The target is a YoeB family toxin from a type II toxin-antitoxin system of Lactiplantibacillus.

Target sequence: MIFESLDEIEKLPVKYQVIPYKKVVTKDLPKLDRLNLRSDFDEIVEILRRKPQAHLRHNEKLSGYTSQGQRSMRINQKHRVVFSIGKTEVFIWSAWGHYTKR

Starting binder: QSNELYKAVEDFLKSPIGATEAAKYLSDGDKKILAPYLKFMYNVNKSNFSKEQIEKIKKLIEELKKQ

Computed backbone of the complex, before any changes:
């Protein structure tokens, strides 16, 4: 696949549960709401529940000593969604801030 | 590190305990965390649950609105 588009991803069947860590729903999402960034987060969720490996939103593997298996997608220049991909789940660990490689 | 909330909701959905009974054991602090979590799970993951499980989630969300 040379490139992927959101329109094509949205036609795919839902294959994953998206499971947020508690700080995502209690802290991160309220902050995104205040910045009017919720729609960007929701778009990422629609990608994650269908094809979490899709080459959209600067999807990249995080490297570093504590981040084995984690990936990120950009909400904007400042904020990322950090997630990991299981067999039938995508776990969201963070939706606020910028993961810095170490 | 651990996703204790995910496991607790999974256990509830597998149990015979209904939403009204489950809600009786929740502190106010538990409700503040659980409510936004269940709304997320319902809105995003509805297609991954059985009809019975969806009804349990909906009833628990409604019970958490009382009070």
């Amino acid at each position: 696949m040379i490139f992927e588009s959101l329109d094509e991803i949205e036609k795919l069947p839902v294959k994953y549960q998206v499971i947020p860590y508690k700080k995502v729903v209690t802290k991160d999402l309220p902050k995104l709401d205040r910045l009017n960034l919720r729609s960007d987060f929701d778009e990422i969720v629609e990608i994650l529940r269908r094809k979490p490996q899709a080459h959209l939103r600067h999807n990249e593997k995080l490297s570093g000593y504590t981040s084995q298996g984690q990936r990120s997608m950009r909400i904007n220049q400042k904020h990322r969604v950090v997630f990991s991909i299981g067999k039938t789940e995508v776990f969201i660990w963070s939706a606020w801030g910028h993961y810095t490689k170490r | 590190q651990s996703n204790e909330l995910y496991k607790a909701v999974e256990d509830f959905l597998k149990s015979p305990i209904g939403a009204t009974e489950a809600a009786k054991y929740l502190s106010d602090g538990d409700k503040k965390i659980l409510a936004p979590y269940l709304k997320f799970m319902y809105n995003v993951n509805k297609s991954n649950f059985s009809k019975e499980q969806i009804e349990k989630i909906k009833k628990l969300i409604e019970e958490l609105k009382k009070q």

All structures and binding effects here are computed predictions, not measurements.

## Round 1

Q: Binder I33 rests on target K22 and T26, N45 packs on Q17 and hydrogen-bonds to the V18 backbone, and F49 grazes Q17. With I to F at position 33, N to P at 45 and F to K at 49, is the binder predicted to hold on differently?

A: Yes, its modelled hold is far weaker, with no reliable pose. Proline may disrupt the helix and its hydrogen bond, though no substitution is tested alone.

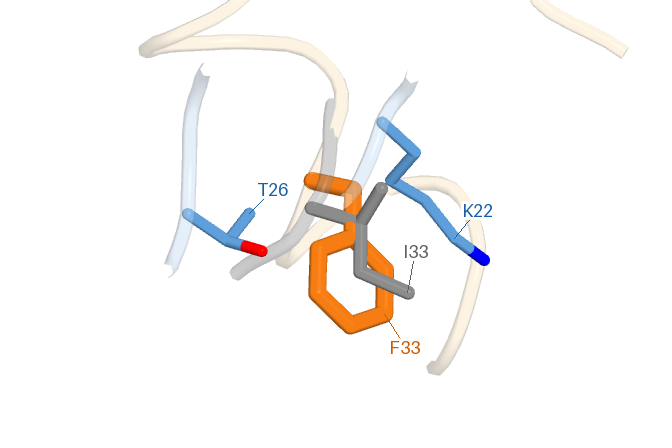
I to F at position 33 beside target K22 and T26, with the old side chain gray, the new one orange and target residues blue. The close-ups each come from a single predicted structure, whose polar contacts are dashed; only those that persist from model to model count as bonds in the text.

## Round 2

Q: Binder Y6 touches target I19, while F40 nestles among V18, P20, V25, L29 and F41. Do Y to L at position 6 and F to L at 40 leave predicted binding intact?

A: No, they severely impair it, and the binder's placement becomes uncertain. Leucine may cover these hydrophobic surfaces less well than the rings do.

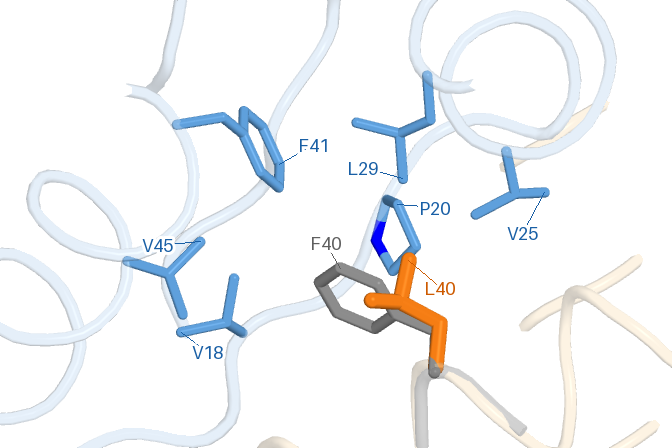
F to L at position 40, overlaid on the earlier pose, near target V18, P20, V25, L29 and F41.

## Round 3

Q: Binder Y25 makes no lasting target contact, and I33 meets target K22 and T26. Weaker or stronger: Y to S at position 25 with I to A at 33?

A: Stronger in the prediction, so this becomes the working design. A33 keeps the K22 contact, binder D30 gains a salt bridge to K22, and binder N3 and Y37 hydrogen-bond to the target's P20 backbone. Alanine may let the helix settle better, though S25 could also contribute.

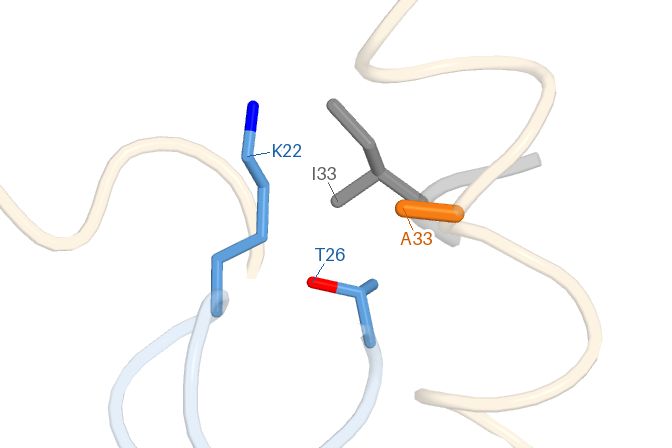
I to A at position 33 beside target K22 and T26.

## Round 4

Q: Binder F40 fills its hydrophobic patch, and M41 brushes target Q17, V18 and P20. Is F to V at position 40 with M to Y at 41 worth pursuing?

A: No, predicted binding is far worse, without a dependable pose. Valine probably leaves the patch underfilled, and tyrosine may crowd its edge.

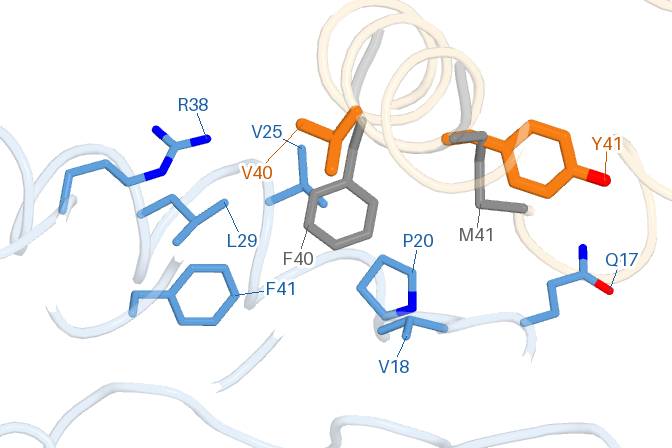
F to V at position 40 and M to Y at 41, overlaid on the earlier pose, near target Q17, V18, P20 and F41.

## Round 5

Q: Binder Y37 packs on target P20 and V25, and N45 on Q17 and V18; each hydrogen-bonds to target backbone. N48 skims Y16 and Q17. Do Y to S at position 37, N to V at 45 and N to T at 48 enhance, reduce or preserve affinity?

A: They greatly reduce predicted affinity, leaving no convincing pose. Serine lacks tyrosine's reach and valine has no hydrogen-bonding side chain, so both backbone bonds may be lost.

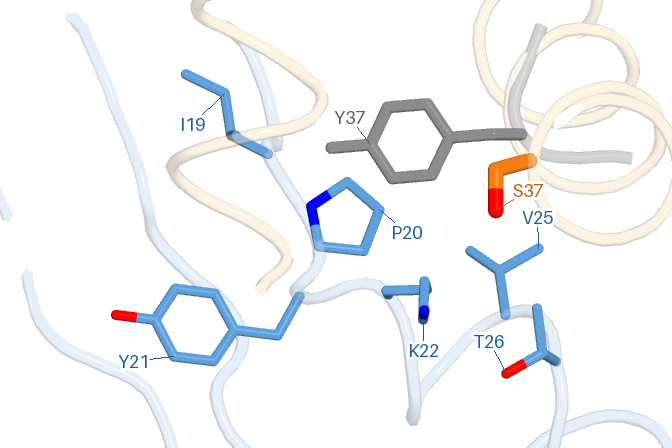
Y to S at position 37, overlaid on the earlier pose, near target P20 and V25.

## Round 6

Q: Binder N3 touches target Y21 and hydrogen-bonds to the P20 backbone, and A33 touches K22. Do N to I at position 3 and A to H at 33 gain or lose affinity?

A: They lose much predicted affinity. H33 reaches target K22 and T26, but I3 has no stable contact, and binder D30's salt bridge and Y37's hydrogen bond disappear. Losing these polar links may outweigh the added packing.

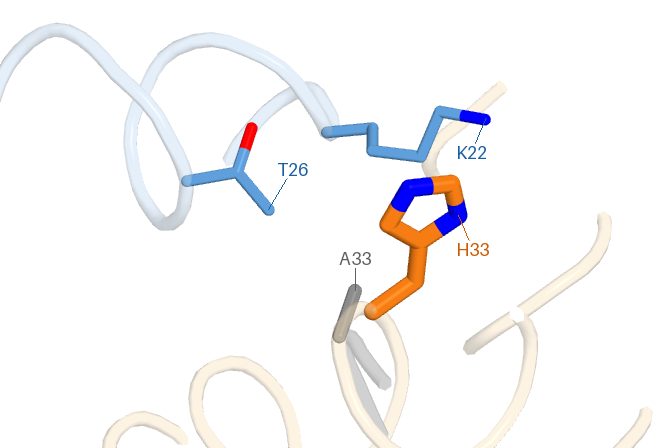
A to H at position 33 beside target K22 and T26.

## Round 7

Q: Binder N43, in the third helix, has no persistent target contact. With N to R at position 43, does the hold change?

A: Yes, the modelled hold improves, making this the working design. R43 forms a salt bridge with target D42, which seems to outweigh repulsion from nearby R38. Binder Y6 and P36 also gain packing, though Y37 loses its hydrogen bond.

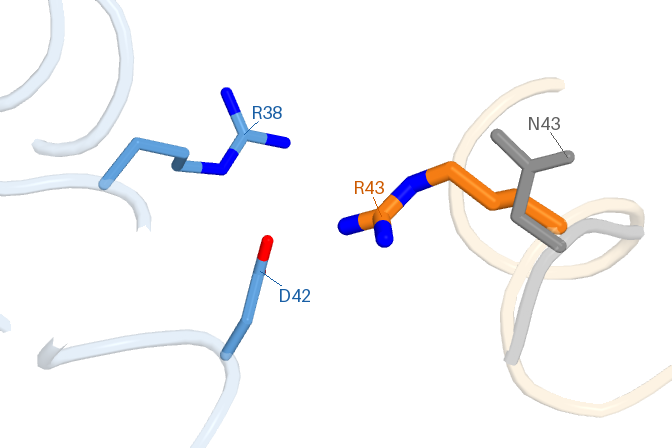
N to R at position 43 beside target R38 and D42.

## Round 8

Q: Binder F40 occupies the hydrophobic patch, and R43 pairs with target D42. Do F to Y at position 40 and R to F at 43 leave binding intact?

A: No, predicted binding falls sharply. Y40 stays in the patch but loses target V18, and F43 finds no steady partner. The lost salt bridge and a hydroxyl in nonpolar surroundings could both be costly.

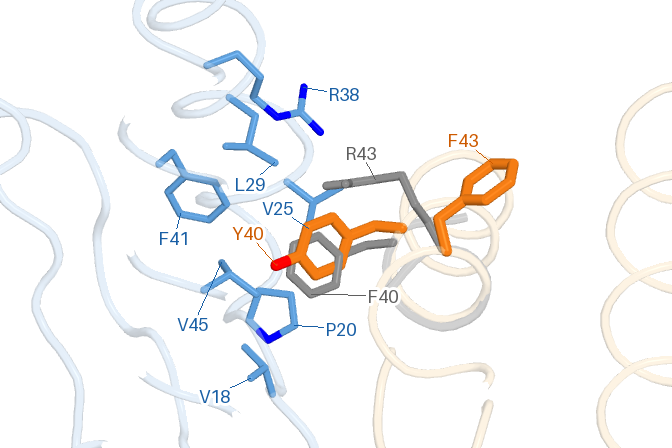
F to Y at position 40 and R to F at 43 near target V18, P20, R38 and F41.

## Round 9

Q: Binder Q1 lies against target W93, and F40 against the hydrophobic patch. Weaker or stronger: Q to N at position 1 with F to Q at 40?

A: Far weaker in the prediction, with no trustworthy pose. Burying a polar amide at position 40 is the likelier cause.

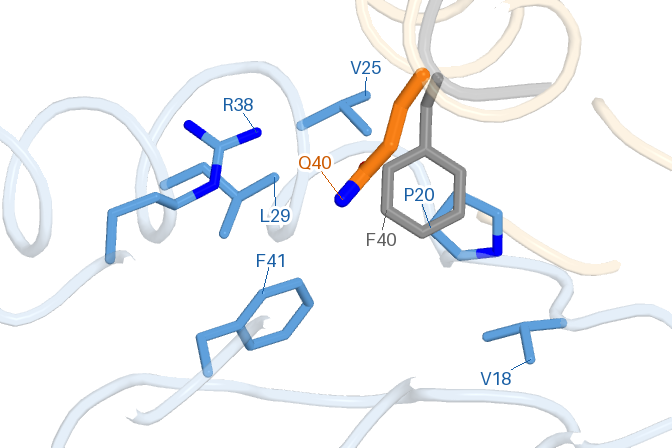
F to Q at position 40, overlaid on the earlier pose, near target V18, P20, V25, L29 and F41.

## Round 10

Q: Binder L5 packs against target K22, and R43 bridges to D42. Is L to R at position 5 with R to Y at 43 worth pursuing?

A: No, modelled binding is much worse and the pose is unresolved. R5 may repel target K22, while tyrosine cannot replace the salt bridge.

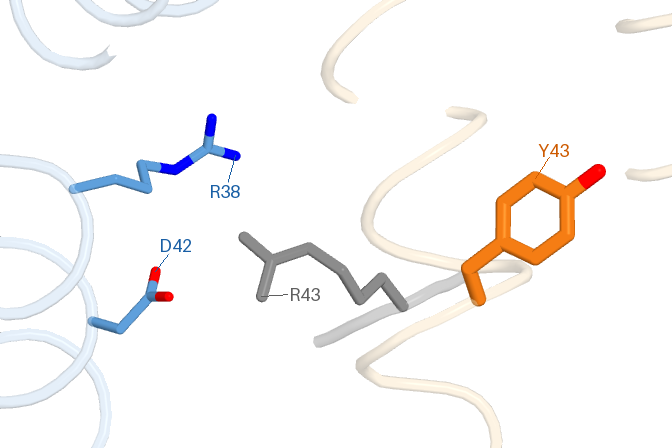
R to Y at position 43, overlaid on the earlier pose, beside target R38 and D42.

## Round 11

Q: Binder N3 now only brushes target I19, P20 and Y21. Is N to F at position 3 affinity-enhancing, affinity-reducing or affinity-neutral?

A: About neutral in the prediction, so the working design stays. F3 packs on all three, plus target F91 and W93. The contacts do not explain the absence of a gain.

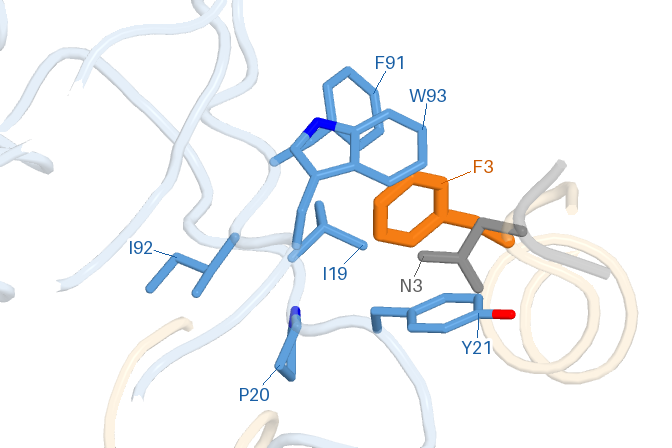
N to F at position 3 among target I19, P20, Y21, F91 and W93.

## Round 12

Q: Binder N3 grazes the target around P20, K24 has no regular contact, and A33 touches target K22. Do N to D at position 3, K to E at 24 and A to I at 33 gain or lose affinity?

A: They lose predicted affinity. D3 only skims target F91, and E24 has no partner. I33 adds a T26 contact, but binder D30's salt bridge to K22 goes, perhaps because the bulk shifts the helix.

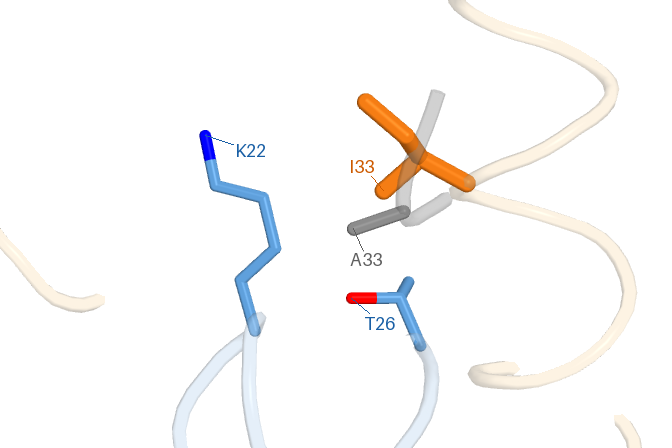
A to I at position 33 beside target K22 and T26.

## Round 13

Q: Binder A33 meets target K22, and F40 sits in the hydrophobic patch. With A to E at position 33 and F to M at 40, does the hold change?

A: Yes, the predicted hold weakens greatly, with no secure placement. Flexible methionine may be a poor stand-in for a flat ring, though E33 could share the blame.

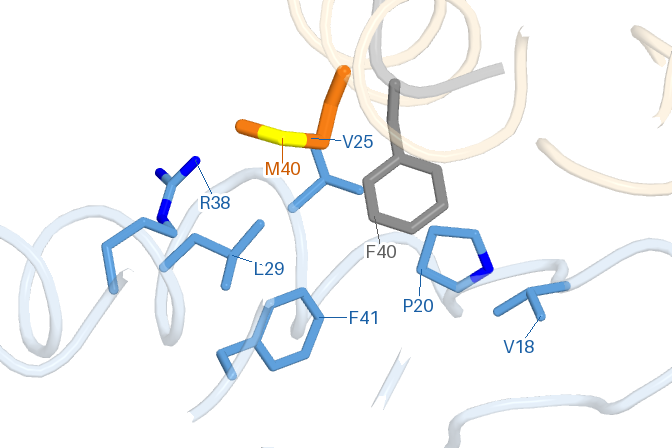
F to M at position 40 among target V18, P20, V25, L29 and F41.

## Round 14

Q: Binder S2 and N3 lightly touch the target around Y21, and D11 has no lasting contact. Do S to E at position 2, N to F at 3 and D to N at 11 leave binding intact?

A: No, predicted binding declines. E2 packs on target Y21 and W93, and F3 repeats its earlier contacts, while binder Y6 loses target F91. Since F3 alone is neutral, E2 or N11 is probably involved.

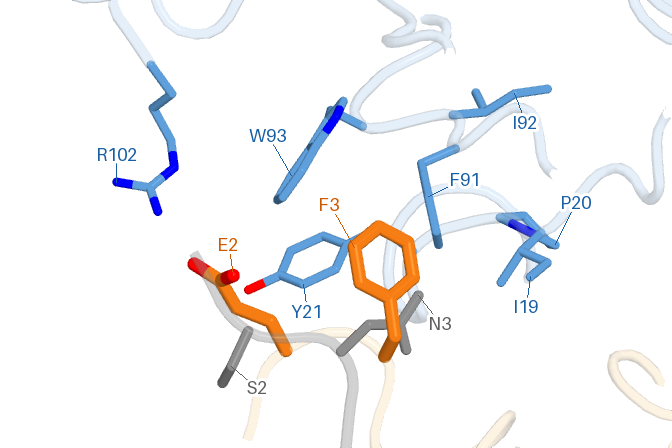
N to F at position 3 and S to E at 2 near target Y21, F91 and W93.

## Round 15

Q: Binder Y6 packs on target I19 and F91 and hydrogen-bonds to E89, A33 touches K22, and F40 fills the patch. Weaker or stronger: Y to F at position 6, A to E at 33 and F to R at 40?

A: Much weaker as modelled, with no credible pose. A charge in the hydrophobic patch is the main suspect, and F6 also lacks the hydroxyl that could bond to target E89.

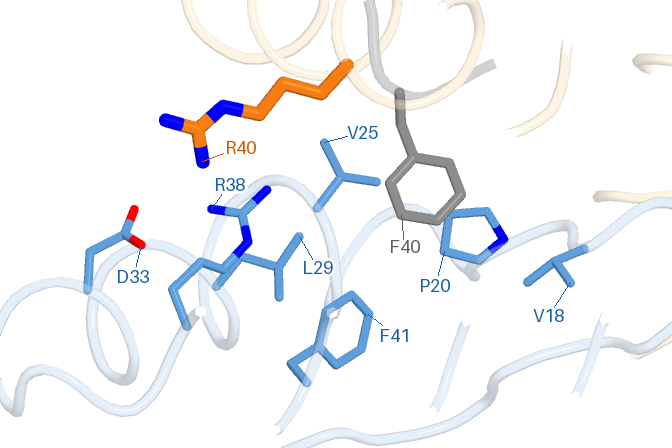
F to R at position 40 near target V18, P20, V25, L29, R38 and F41.

## Round 16

Q: Binder V44 packs on target V18 and V45, and its backbone hydrogen-bonds to R49. Is V to A at position 44 worth pursuing?

A: No, it is predicted to bind worse. A44 keeps the backbone bond but loses both valine contacts, suggesting that this hydrophobic packing matters.

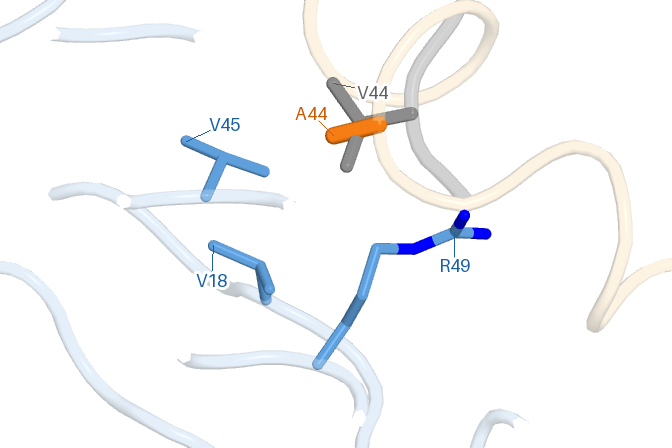
V to A at position 44 beside target V18, V45 and R49.

## Round 17

Q: Binder N3 brushes target I19, P20 and Y21, P36 touches V25, and N48 touches Q17. Do N to F at position 3, P to L at 36 and N to F at 48 enhance, reduce or preserve affinity?

A: They enhance predicted affinity, and all three enter the working design. F3 again reaches target F91 and W93, L36 covers V25 and T26, and F48 lies along V14, K15, Y16 and Q17. Broader packing may compensate for losing binder D30's salt bridge. F3 alone is neutral, so the gain probably needs L36, F48 or both.

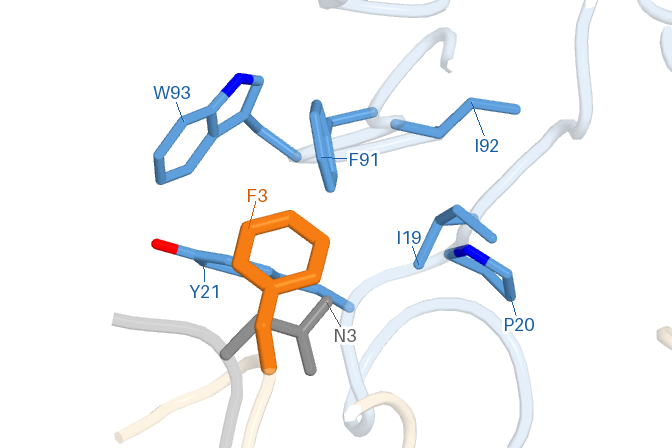
N to F at position 3 among target I19, P20, Y21, F91 and W93.

## Round 18

Q: Binder A33 now just grazes target K22, V25 and T26. Does A to D at position 33 gain or lose affinity?

A: Neither; predicted affinity is about the same, and alanine stays. D33 packs on target K22 and T26 and forms a salt bridge with K22. However, binder L36 loses target V25 and binder M41 loses I19, which may cancel the benefit.

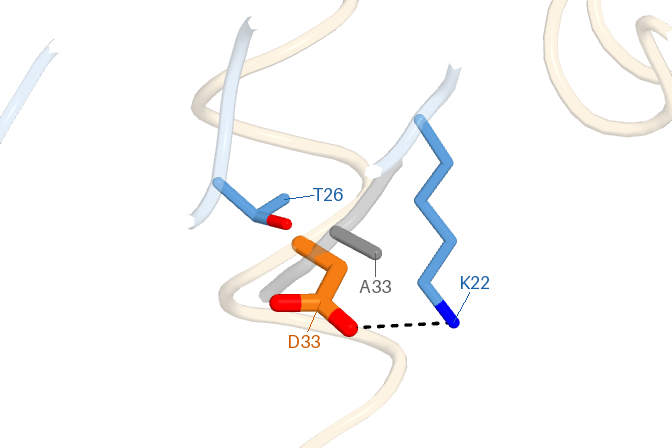
A to D at position 33 beside target K22 and T26.

## Round 19

Q: Binder D30 makes only slight contact with target K22. With D to Q at position 30, does the hold change?

A: Not really, according to the prediction, and aspartate stays. Q30 has no consistent contact, and with the salt bridge already gone there was probably little to lose.

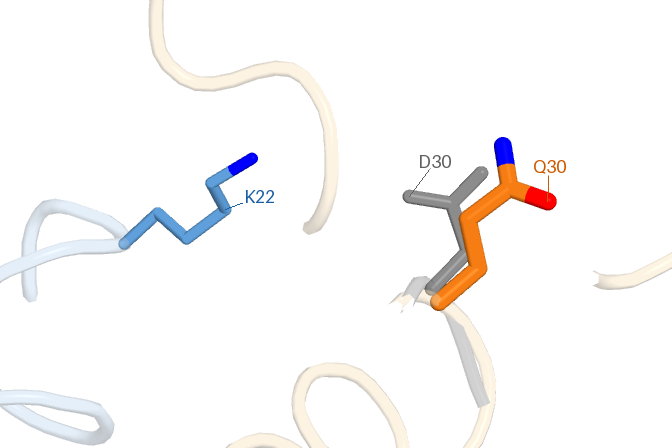
D to Q at position 30 near target K22.

## The resulting design

The best design comes from round 17 and carries F3, S25, A33, L36, R43 and F48. It is predicted to bind far better than the starting binder, with a confidently modelled interface.

Final binder: QSFELYKAVEDFLKSPIGATEAAKSLSDGDKKALALYLKFMYRVNKSFFSKEQIEKIKKLIEELKKQ

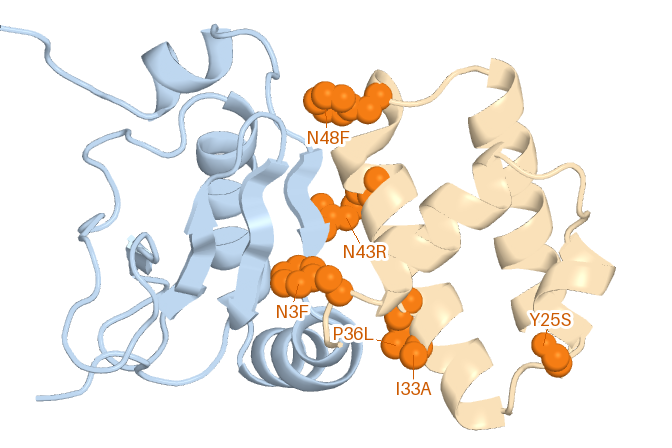
The final complex, with the target pale blue, the binder pale orange and side chains that differ from the start as orange spheres.

## What this target wants

The predictions favor a binder helix with phenylalanine at position 40, set against target V18, P20, V25, L29 and F41. Every variant replacing it fares far worse, although each carries other substitutions too. Single substitutions support valine over alanine at binder position 44, facing target V18 and V45, and a positive arginine at 43, facing target D42.

Around this core, the favored binder keeps Y6 on target I19, Y37 on P20, and N45 hydrogen-bonded to the V18 backbone. Large hydrophobic side chains at binder positions 3, 36 and 48 extend the interface and help as a group. Position 33 does well with a small residue, either alanine or aspartate.

The predictions argue against smaller, polar or charged replacements at binder position 40 and, less directly, against bulk at 33, proline at 45 and a positive charge facing target K22. Extra contacts do not by themselves ensure better predicted binding.